The binder covers a mostly helical surface of a HepT-like domain-containing protein, where a small hydrophobic patch lies among polar and charged side chains. All structures here are modeled, so every effect on binding is a prediction rather than a measurement.

Target sequence: MMSEQAIAAIVKRALGRLEAELEAMDEDHRGFERTRTEGPTFYSERSHALAMASHIQGLYSQAENLLKQVMEQLGDELRKTEAWHKQLLEIAAVEVPGVRSAILSEQAFAGLESMLRMRHVIRSNYAGDLKPARILEFIPDARAAIEHTISDLHAFANGLIHGPDDAPALTHPAPK

Starting minibinder, 68 residues: NDMDKELTVDEIYDEMDEIMEERKVPDSINSGVYFYVLLYLDENGLASLPKKEARELTNEAIEILRKQ

Computed backbone of the complex, before any changes:
Amino acid sequence: MMSEQAIAAIVKRALGRLEAELEAMDEDHRGFERTRTEGPTFYSERSHALAMASHIQGLYSQAENLLKQVMEQLGDELRKTEAWHKQLLEIAAVEVPGVRSAILSEQAFAGLESMLRMRHVIRSNYAGDLKPARILEFIPDARAAIEHTISDLHAFANGLIHGPDDAPALTHPAPK
Amino acid sequence: NDMDKELTVDEIYDEMDEIMEERKVPDSINSGVYFYVLLYLDENGLASLPKKEARELTNEAIEILRKQ
């Protein structure tokens, strides 16, 4: 098991990567939108949706993996059942008294749960049967979900640095 | 044998996830790996792949994306 300081550092580095991947989704989305308005002959709604589906899957996977890594390092028991994805999110949204605060707010939990449902929609579509409009309509929700998750994980990581620690900051002699 | 098993899209995703975890693939390229394999399925009108091919495509995508 890692120290809480080491866990916080790993989380902050991973959040930088997650922020970059969110921006990559937004950059691709803007690129497709420009193609549609500047030269509709080159625009493909199918290609646009496929690229966004790939980003949504990747962003969710990154967020889930980070939550899993953090929770395992903090001693949470994670069972691999068919419903384990949702159970992971539910456990992350709950405080473990004396061990850790809740990692996810209600907003981040609801957002990631909606991404998990969209991931199921994407996975249940076979080649040639994508639902482009449904995937593209989800982009703002995916962005918001990841933004809330990043904000919550930043707050959680900061709390690990300043967590339940008997080492005083304000009740001891002033620092040099 | 097991490598000849036809994987559905859902099973292909699980296979990609397993390989990326086993090989400790950086999170920064996972979207690209998904895209590479999904694009292959879409371009060829496929709703499934034999496990061997799914694994080969996933490893190919990883090799290409790690060099960028």
């Amino acid at each position: 098991m890692m120290s809480e300081q080491a866990i916080a550092a790993i989380v902050k580095r991973a959040l930088g990567r997650l922020e970059a991947e969110l921006e990559a989704m937004d950059e691709d989305h803007r690129g497709f939108e420009r193609t549609r308005t500047e030269g509709p002959t080159f625009y493909s709604e199918r290609s646009h949706a496929l690229a966004m589906a790939s980003h949504i899957q990747g962003l969710y996977s990154q967020a889930e993996n980070l939550l899993k890594q953090v929770m395992e390092q903090l001693g949470d028991e994670l069972r691999k059942t068919e419903a384990w994805h949702k159970q992971l999110l539910e456990i992350a949204a709950v405080e473990v008294p004396g061990v850790r605060s809740a990692i996810l707010s209600e907003q981040a939990f609801a957002g990631l749960e909606s991404m998990l449902r969209m991931r199921h929609v994407i996975r249940s579509n076979y080649a040639g049967d994508l639902k482009p409009a449904r995937i593209l309509e989800f982009i703002p929700d995916a962005r918001a979900a990841i933004e809330h998750t990043i904000s919550d994980l930043h707050a959680f990581a900061n709390g690990l640095i300043h967590g339940p620690d008997d080492a005083p900051a304000l009740t001891h002699p002033a620092p040099k | 044998n097991d490598m000849d098993k036809e994987l559905t899209v859902d099973e292909i995703y699980d296979e990609m996830d397993e390989i990326m975890e086993e090989r400790k693939v950086p999170d920064s390229i996972n979207s690209g790996v998904y895209f590479y394999v999904l694009l292959y399925l879409d371009e060829n009108g496929l709703a499934s792949l034999p496990k061997k091919e799914a694994r080969e495509l996933t490893n190919e995508a990883i090799e290409i994306l790690r060099k960028q």

Initially, the binder's first helix sets Asp10, Asp14 and Asp17 around target Arg123, with binder Tyr13 alongside. Its second helix runs past target Gln62, Gly58, Ser54, Leu50 and Arg46.

## Mutant 1: D14W+F35L

Adding D14W+F35L to the binder should make binding much weaker. Binder Asp14 originally forms a salt bridge with target Arg123, while Phe35 rests on target Leu50, Ala51 and Ser54. The mutant cannot be placed reliably; losing the charge, the ring or both may be responsible.

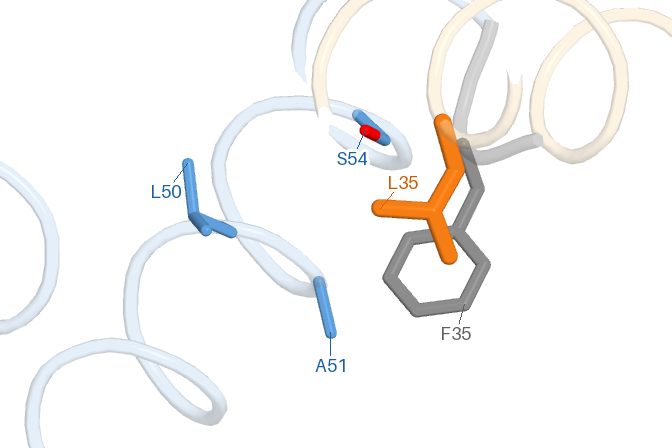
F35L is shown with target Leu50, Ala51 and Ser54, the old side chain in gray, the new in orange and target residues in blue. In every panel, a dashed line is a polar contact in that particular model; only those that persist from model to model count as bonds in the text.

## Mutant 2: Y34V

Y34V appears detrimental to predicted binding. Tyrosine on the second helix lies against target Gln57 and Gly58, whereas valine meets only target Ser54, which binder Phe35 stops touching. The short, branched side chain probably cannot cover the same surface.

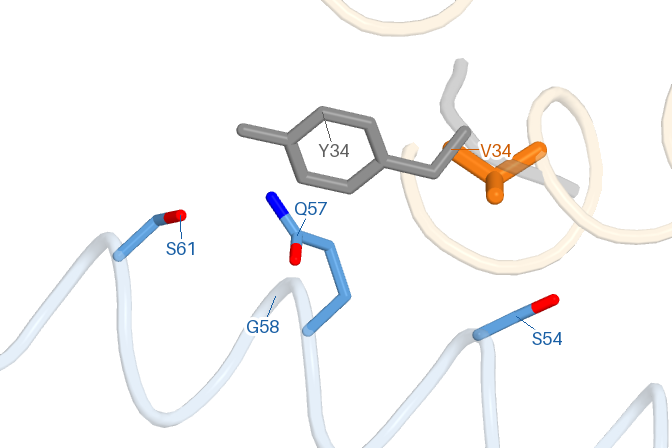
Y34V is shown with target Ser54, Gln57 and Gly58.

## Mutant 3: D42L

For the binder carrying D42L, modeled association is favored over the running best. Leucine gives up a salt bridge to target Arg46 but still leans on that residue and reaches target Leu50 and Ala127. Extra nonpolar contact at this end of the second helix seems to outweigh the exposed charge pair. D42L is carried forward.

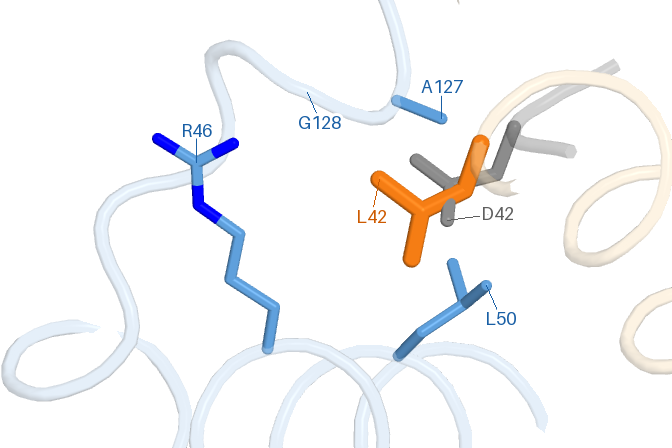
D42L is shown with target Arg46, Leu50 and Ala127.

## Mutant 4: L38I

L38I is predicted to make little difference to binding. Isoleucine keeps the contact with target Leu50 and adds Tyr126. Binder Asp17 gains a salt bridge to target Arg119, while Asp10 loses its own to target Arg123. These changes may cancel, and Leu38 stays.

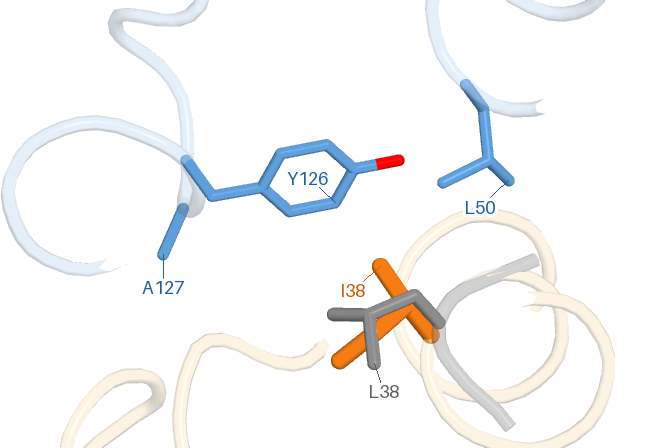
L38I is shown with target Leu50 and Tyr126.

## Mutant 5: L39E+L41F

Adding L39E+L41F is expected to weaken binding greatly. In the running best, Leu39 covers target Leu50 and binder Leu41 makes no lasting contact. No dependable complex emerges for the mutant. A carboxylate facing a hydrophobic side chain is a plausible cause, although L41F may contribute.

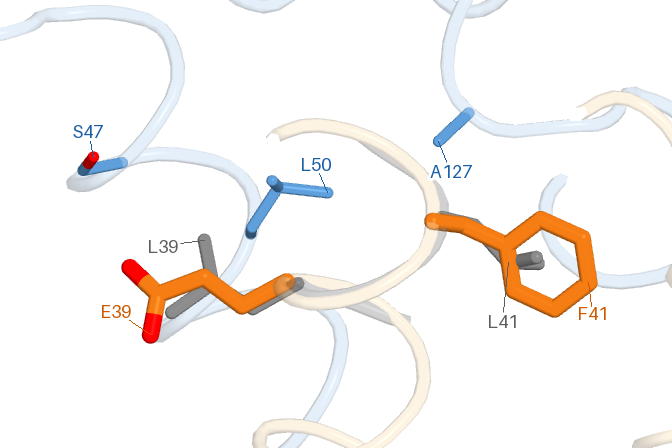
L39E+L41F is shown with target Ser47, Leu50 and Ala127.

## Mutant 6: S31I+L46T

S31I+L46T appears highly detrimental to computed binding. Binder Ser31, in the second helix, sits against target His55, while the binder's loop residue Leu46 only grazes target Tyr126. The mutant's placement is uncertain. Isoleucine may crowd the interface, or threonine may unsettle the loop.

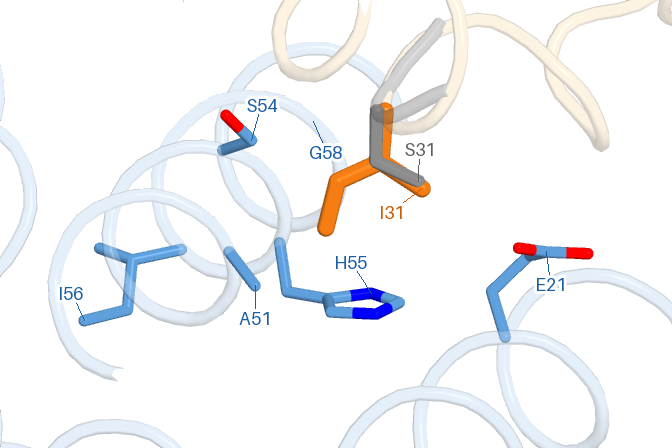
S31I, laid onto the earlier design's pose, is shown with target Glu21, Ser54 and His55.

## Mutant 7: Y13W

With Y13W, predicted association is disfavored relative to the running best. Tyrosine hydrogen-bonds to target Gln57 and also touches Ile122 and Arg123. Tryptophan stays against Gln57 and Arg123 but loses the hydrogen bond and Ile122, suggesting that the phenol fits better than a larger ring.

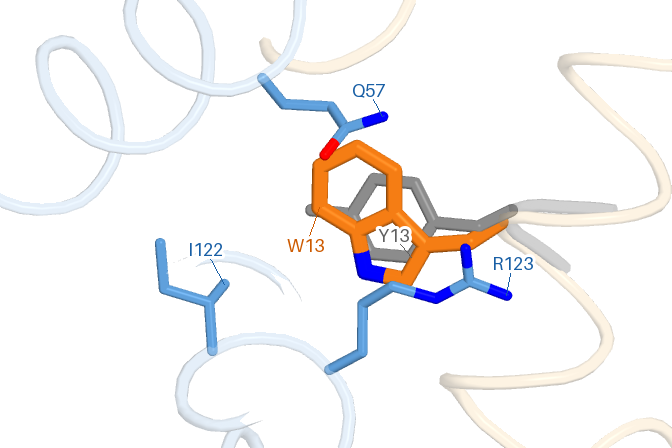
Y13W is shown with target Gln57, Ile122 and Arg123.

## Mutant 8: S31R

S31R is predicted to impair binding severely. A long, charged side chain replaces the serine beside target His55, and the binder no longer settles into a credible position. Because the replacement is made alone, it suggests more directly that space here is limited.

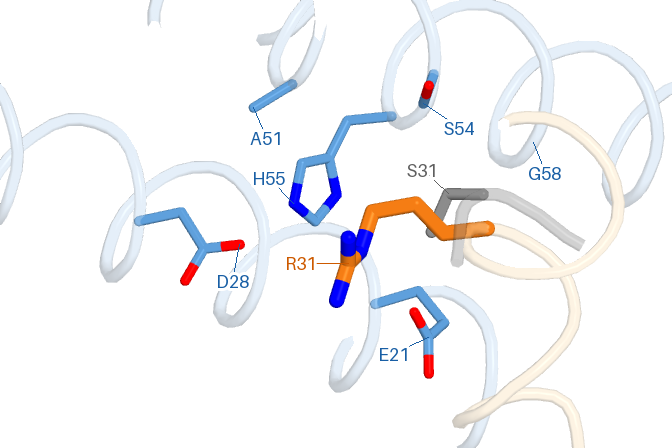
S31R is shown with target Glu21, Ser54 and His55.

## Mutant 9: A47M

Adding A47M to the binder's loop should make binding weaker. Alanine and methionine both touch target Tyr126, so the extra length finds no new partner. Binder Asp10 loses a backbone hydrogen bond to target Arg123, but the local contacts do not explain the result.

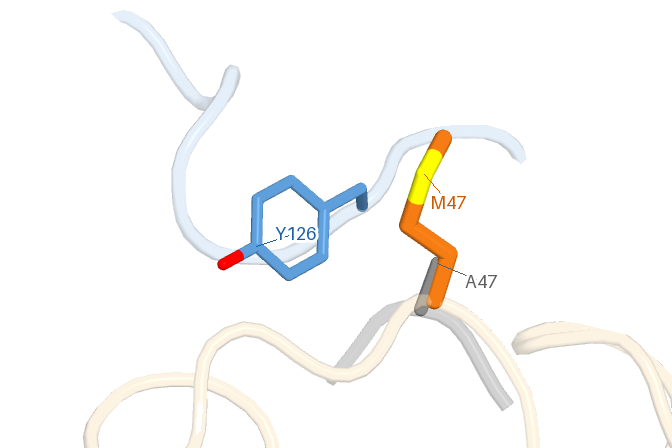
A47M is shown with target Tyr126.

## Mutant 10: S31T

S31T appears detrimental to modeled binding. Threonine retains target His55, adds Ser54 and hydrogen-bonds to target Glu21. These gains do not account for the decline; the added methyl may be awkward in a tight space, or its branching may suit the helix less well.

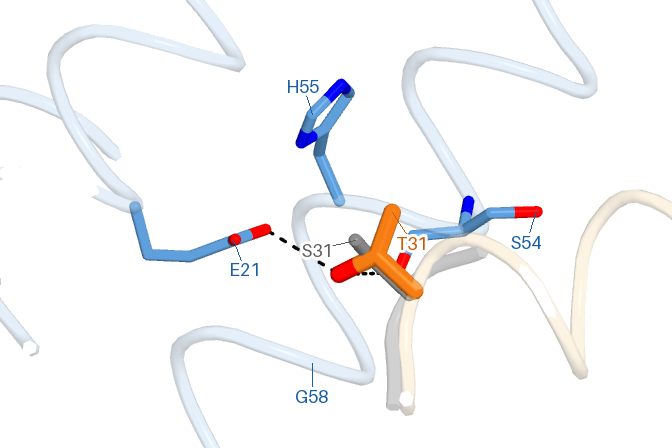
S31T is shown with target Glu21, Ser54 and His55.

## Mutant 11: Y13H+A47V

For the binder carrying Y13H+A47V, computed association is strongly disfavored relative to the running best. The model gives no trustworthy arrangement. Histidine may not reproduce tyrosine's reach to target Gln57 and Ile122, and valine adds bulk beside target Tyr126, but their effects cannot be separated.

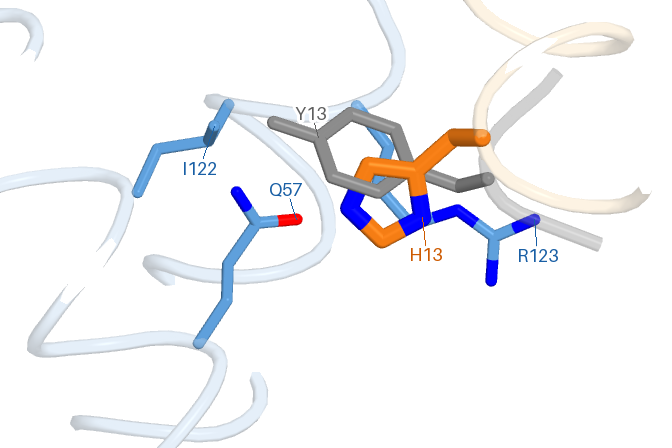
Y13H is shown with target Gln57, Ile122 and Arg123.

## Mutant 12: I29L+L39F

I29L+L39F is predicted to improve binding greatly. Binder Phe39 covers target Leu50 as leucine does, with a broader face, while position 29 has no persistent contact before or after. Binder Asp27, Asn30 and Tyr34 gain hydrogen bonds to target Asn65, Ser61 and Arg123, respectively, although binder Asp10 loses its salt bridge. The ring, an internal adjustment around Leu29 or both may seat the second helix better. Both replacements are carried forward.

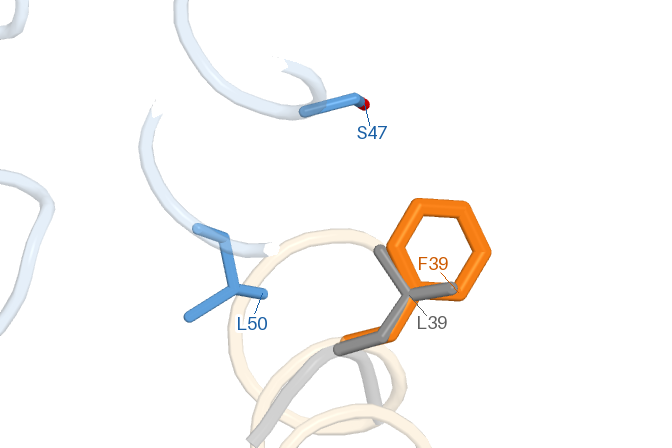
L39F is shown with target Ser47 and Leu50.

## Mutant 13: L42F+A47G

Adding L42F+A47G is expected to make binding much weaker. Phenylalanine still meets target Arg46 but lacks Leu42's backbone hydrogen bond to target Tyr126, which the new glycine merely brushes. The hydrogen bonds to target Asn65 and Ser61 also disappear. The ring may displace the helix, or glycine may loosen the loop.

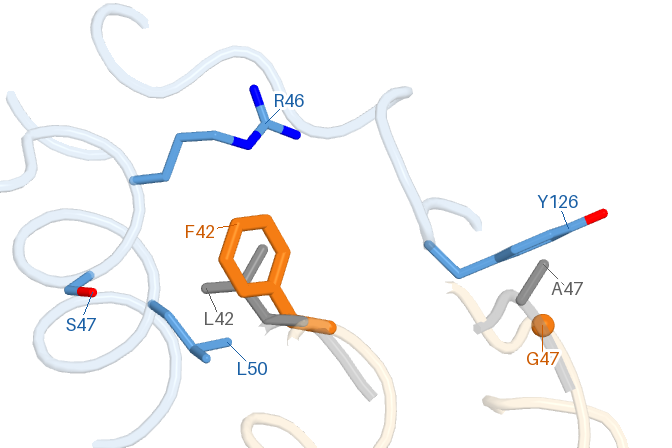
L42F+A47G is shown with target Arg46, Leu50 and Tyr126.

## Mutant 14: D10A+N30I

D10A+N30I appears beneficial to predicted binding. Binder Asp10's backbone hydrogen bond with target Arg123 and Asn30's hydrogen bond to target Ser61 give way to glancing contacts, so the contacts do not explain the gain. Both new residues generally suit helices better than the old ones and may stabilize the binder. Both are carried forward.

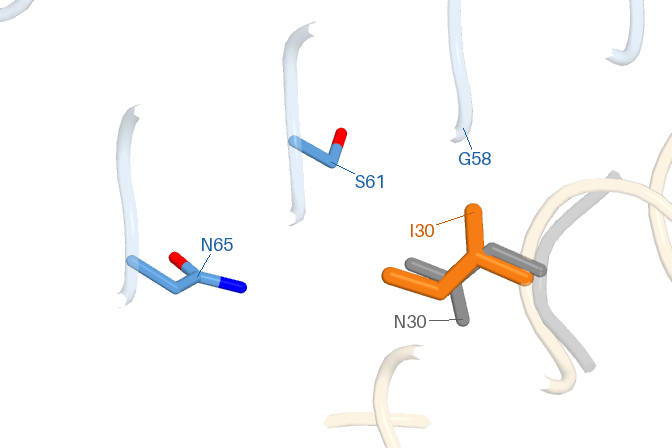
N30I is shown with target Gly58, Ser61 and Asn65.

## Mutant 15: S31K+F35Y

With S31K+F35Y, modeled association is strongly disfavored relative to the running best. Serine by now hydrogen-bonds to target Glu21, and lysine makes a salt bridge there instead. Binder Tyr35 keeps phenylalanine's contacts, but Val9 leaves target Tyr126 and Asp27 loses its hydrogen bond to target Asn65. Lysine's bulk or the new hydroxyl beside the hydrophobic patch may shift the binder.

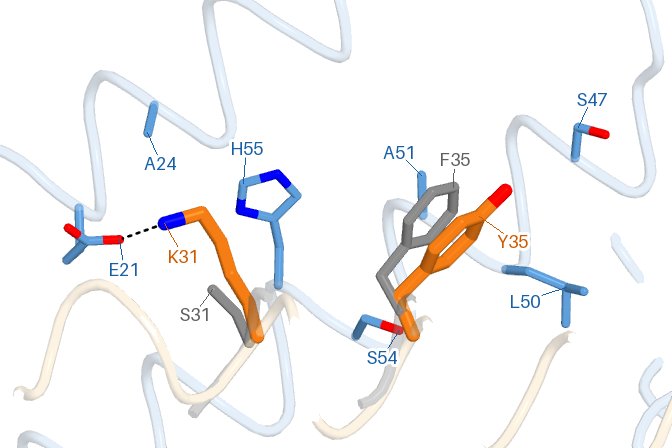
S31K+F35Y is shown with target Glu21, Leu50, Ala51 and His55.

## Mutant 16: Y13F+F39T

Y13F+F39T probably impairs binding, according to the model. Without the hydroxyl, binder Phe13 loses the hydrogen bond to target Gln57, and it also leaves Ile122. The small, polar threonine scarcely reaches target Leu50. Either loss could explain the decline.

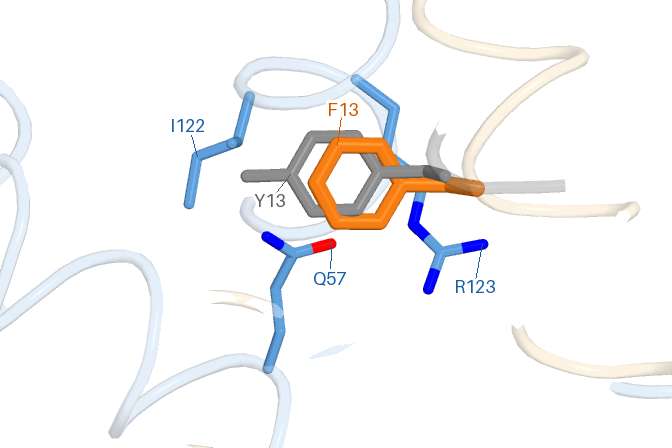
Y13F is shown with target Gln57, Ile122 and Arg123.

## Mutant 17: V9I+Y34M

Adding V9I+Y34M should make predicted binding much weaker. Isoleucine on the first helix keeps target Tyr126 and adds Asn125. Methionine stays against target Gln57 but lacks tyrosine's hydrogen bond to target Arg123. A need for tyrosine here would agree with Y34V, although V9I may share the blame.

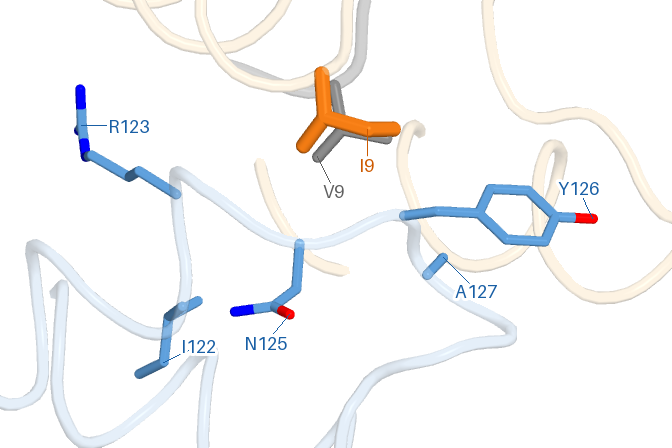
V9I is shown with target Asn125 and Tyr126.

## Final design

The best design overall is mutant 14, which carries D10A+I29L+N30I+L39F+D42L and is predicted to bind far better than the start, with a confidently modeled interface.

Final sequence: NDMDKELTVAEIYDEMDEIMEERKVPDSLISGVYFYVLFYLLENGLASLPKKEARELTNEAIEILRKQ

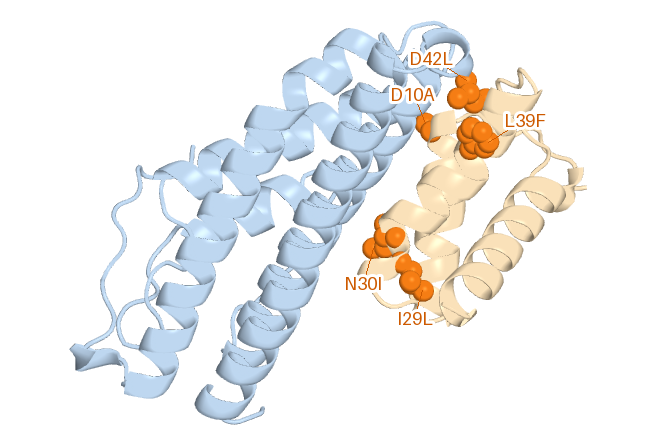
The final complex is shown with the target in pale blue, the binder in pale orange and side chains that differ from the start as orange spheres.

The predictions favor hydrophobic cover around target Leu50, supplied by binder Phe35, Leu38 and Phe39 (introduced together with Leu29), with leucine rather than aspartate at position 42 against target Arg46. They also favor tyrosine at binder positions 13 and 34, combining ring contact with hydrogen bonds to target Gln57 and Arg123. Binder Asp14 and Asp17 pair with that arginine, and Asp27 hydrogen-bonds to target Asn65, whereas positions 10 and 30 need not be polar.

Small residues are preferred at binder position 31, where serine faces target Glu21 and Ser54, and at position 47, where alanine joins Val9 against target Tyr126. The models argue against enlarging either small residue or replacing the tyrosines and, less certainly, against placing polar or charged groups over target Leu50.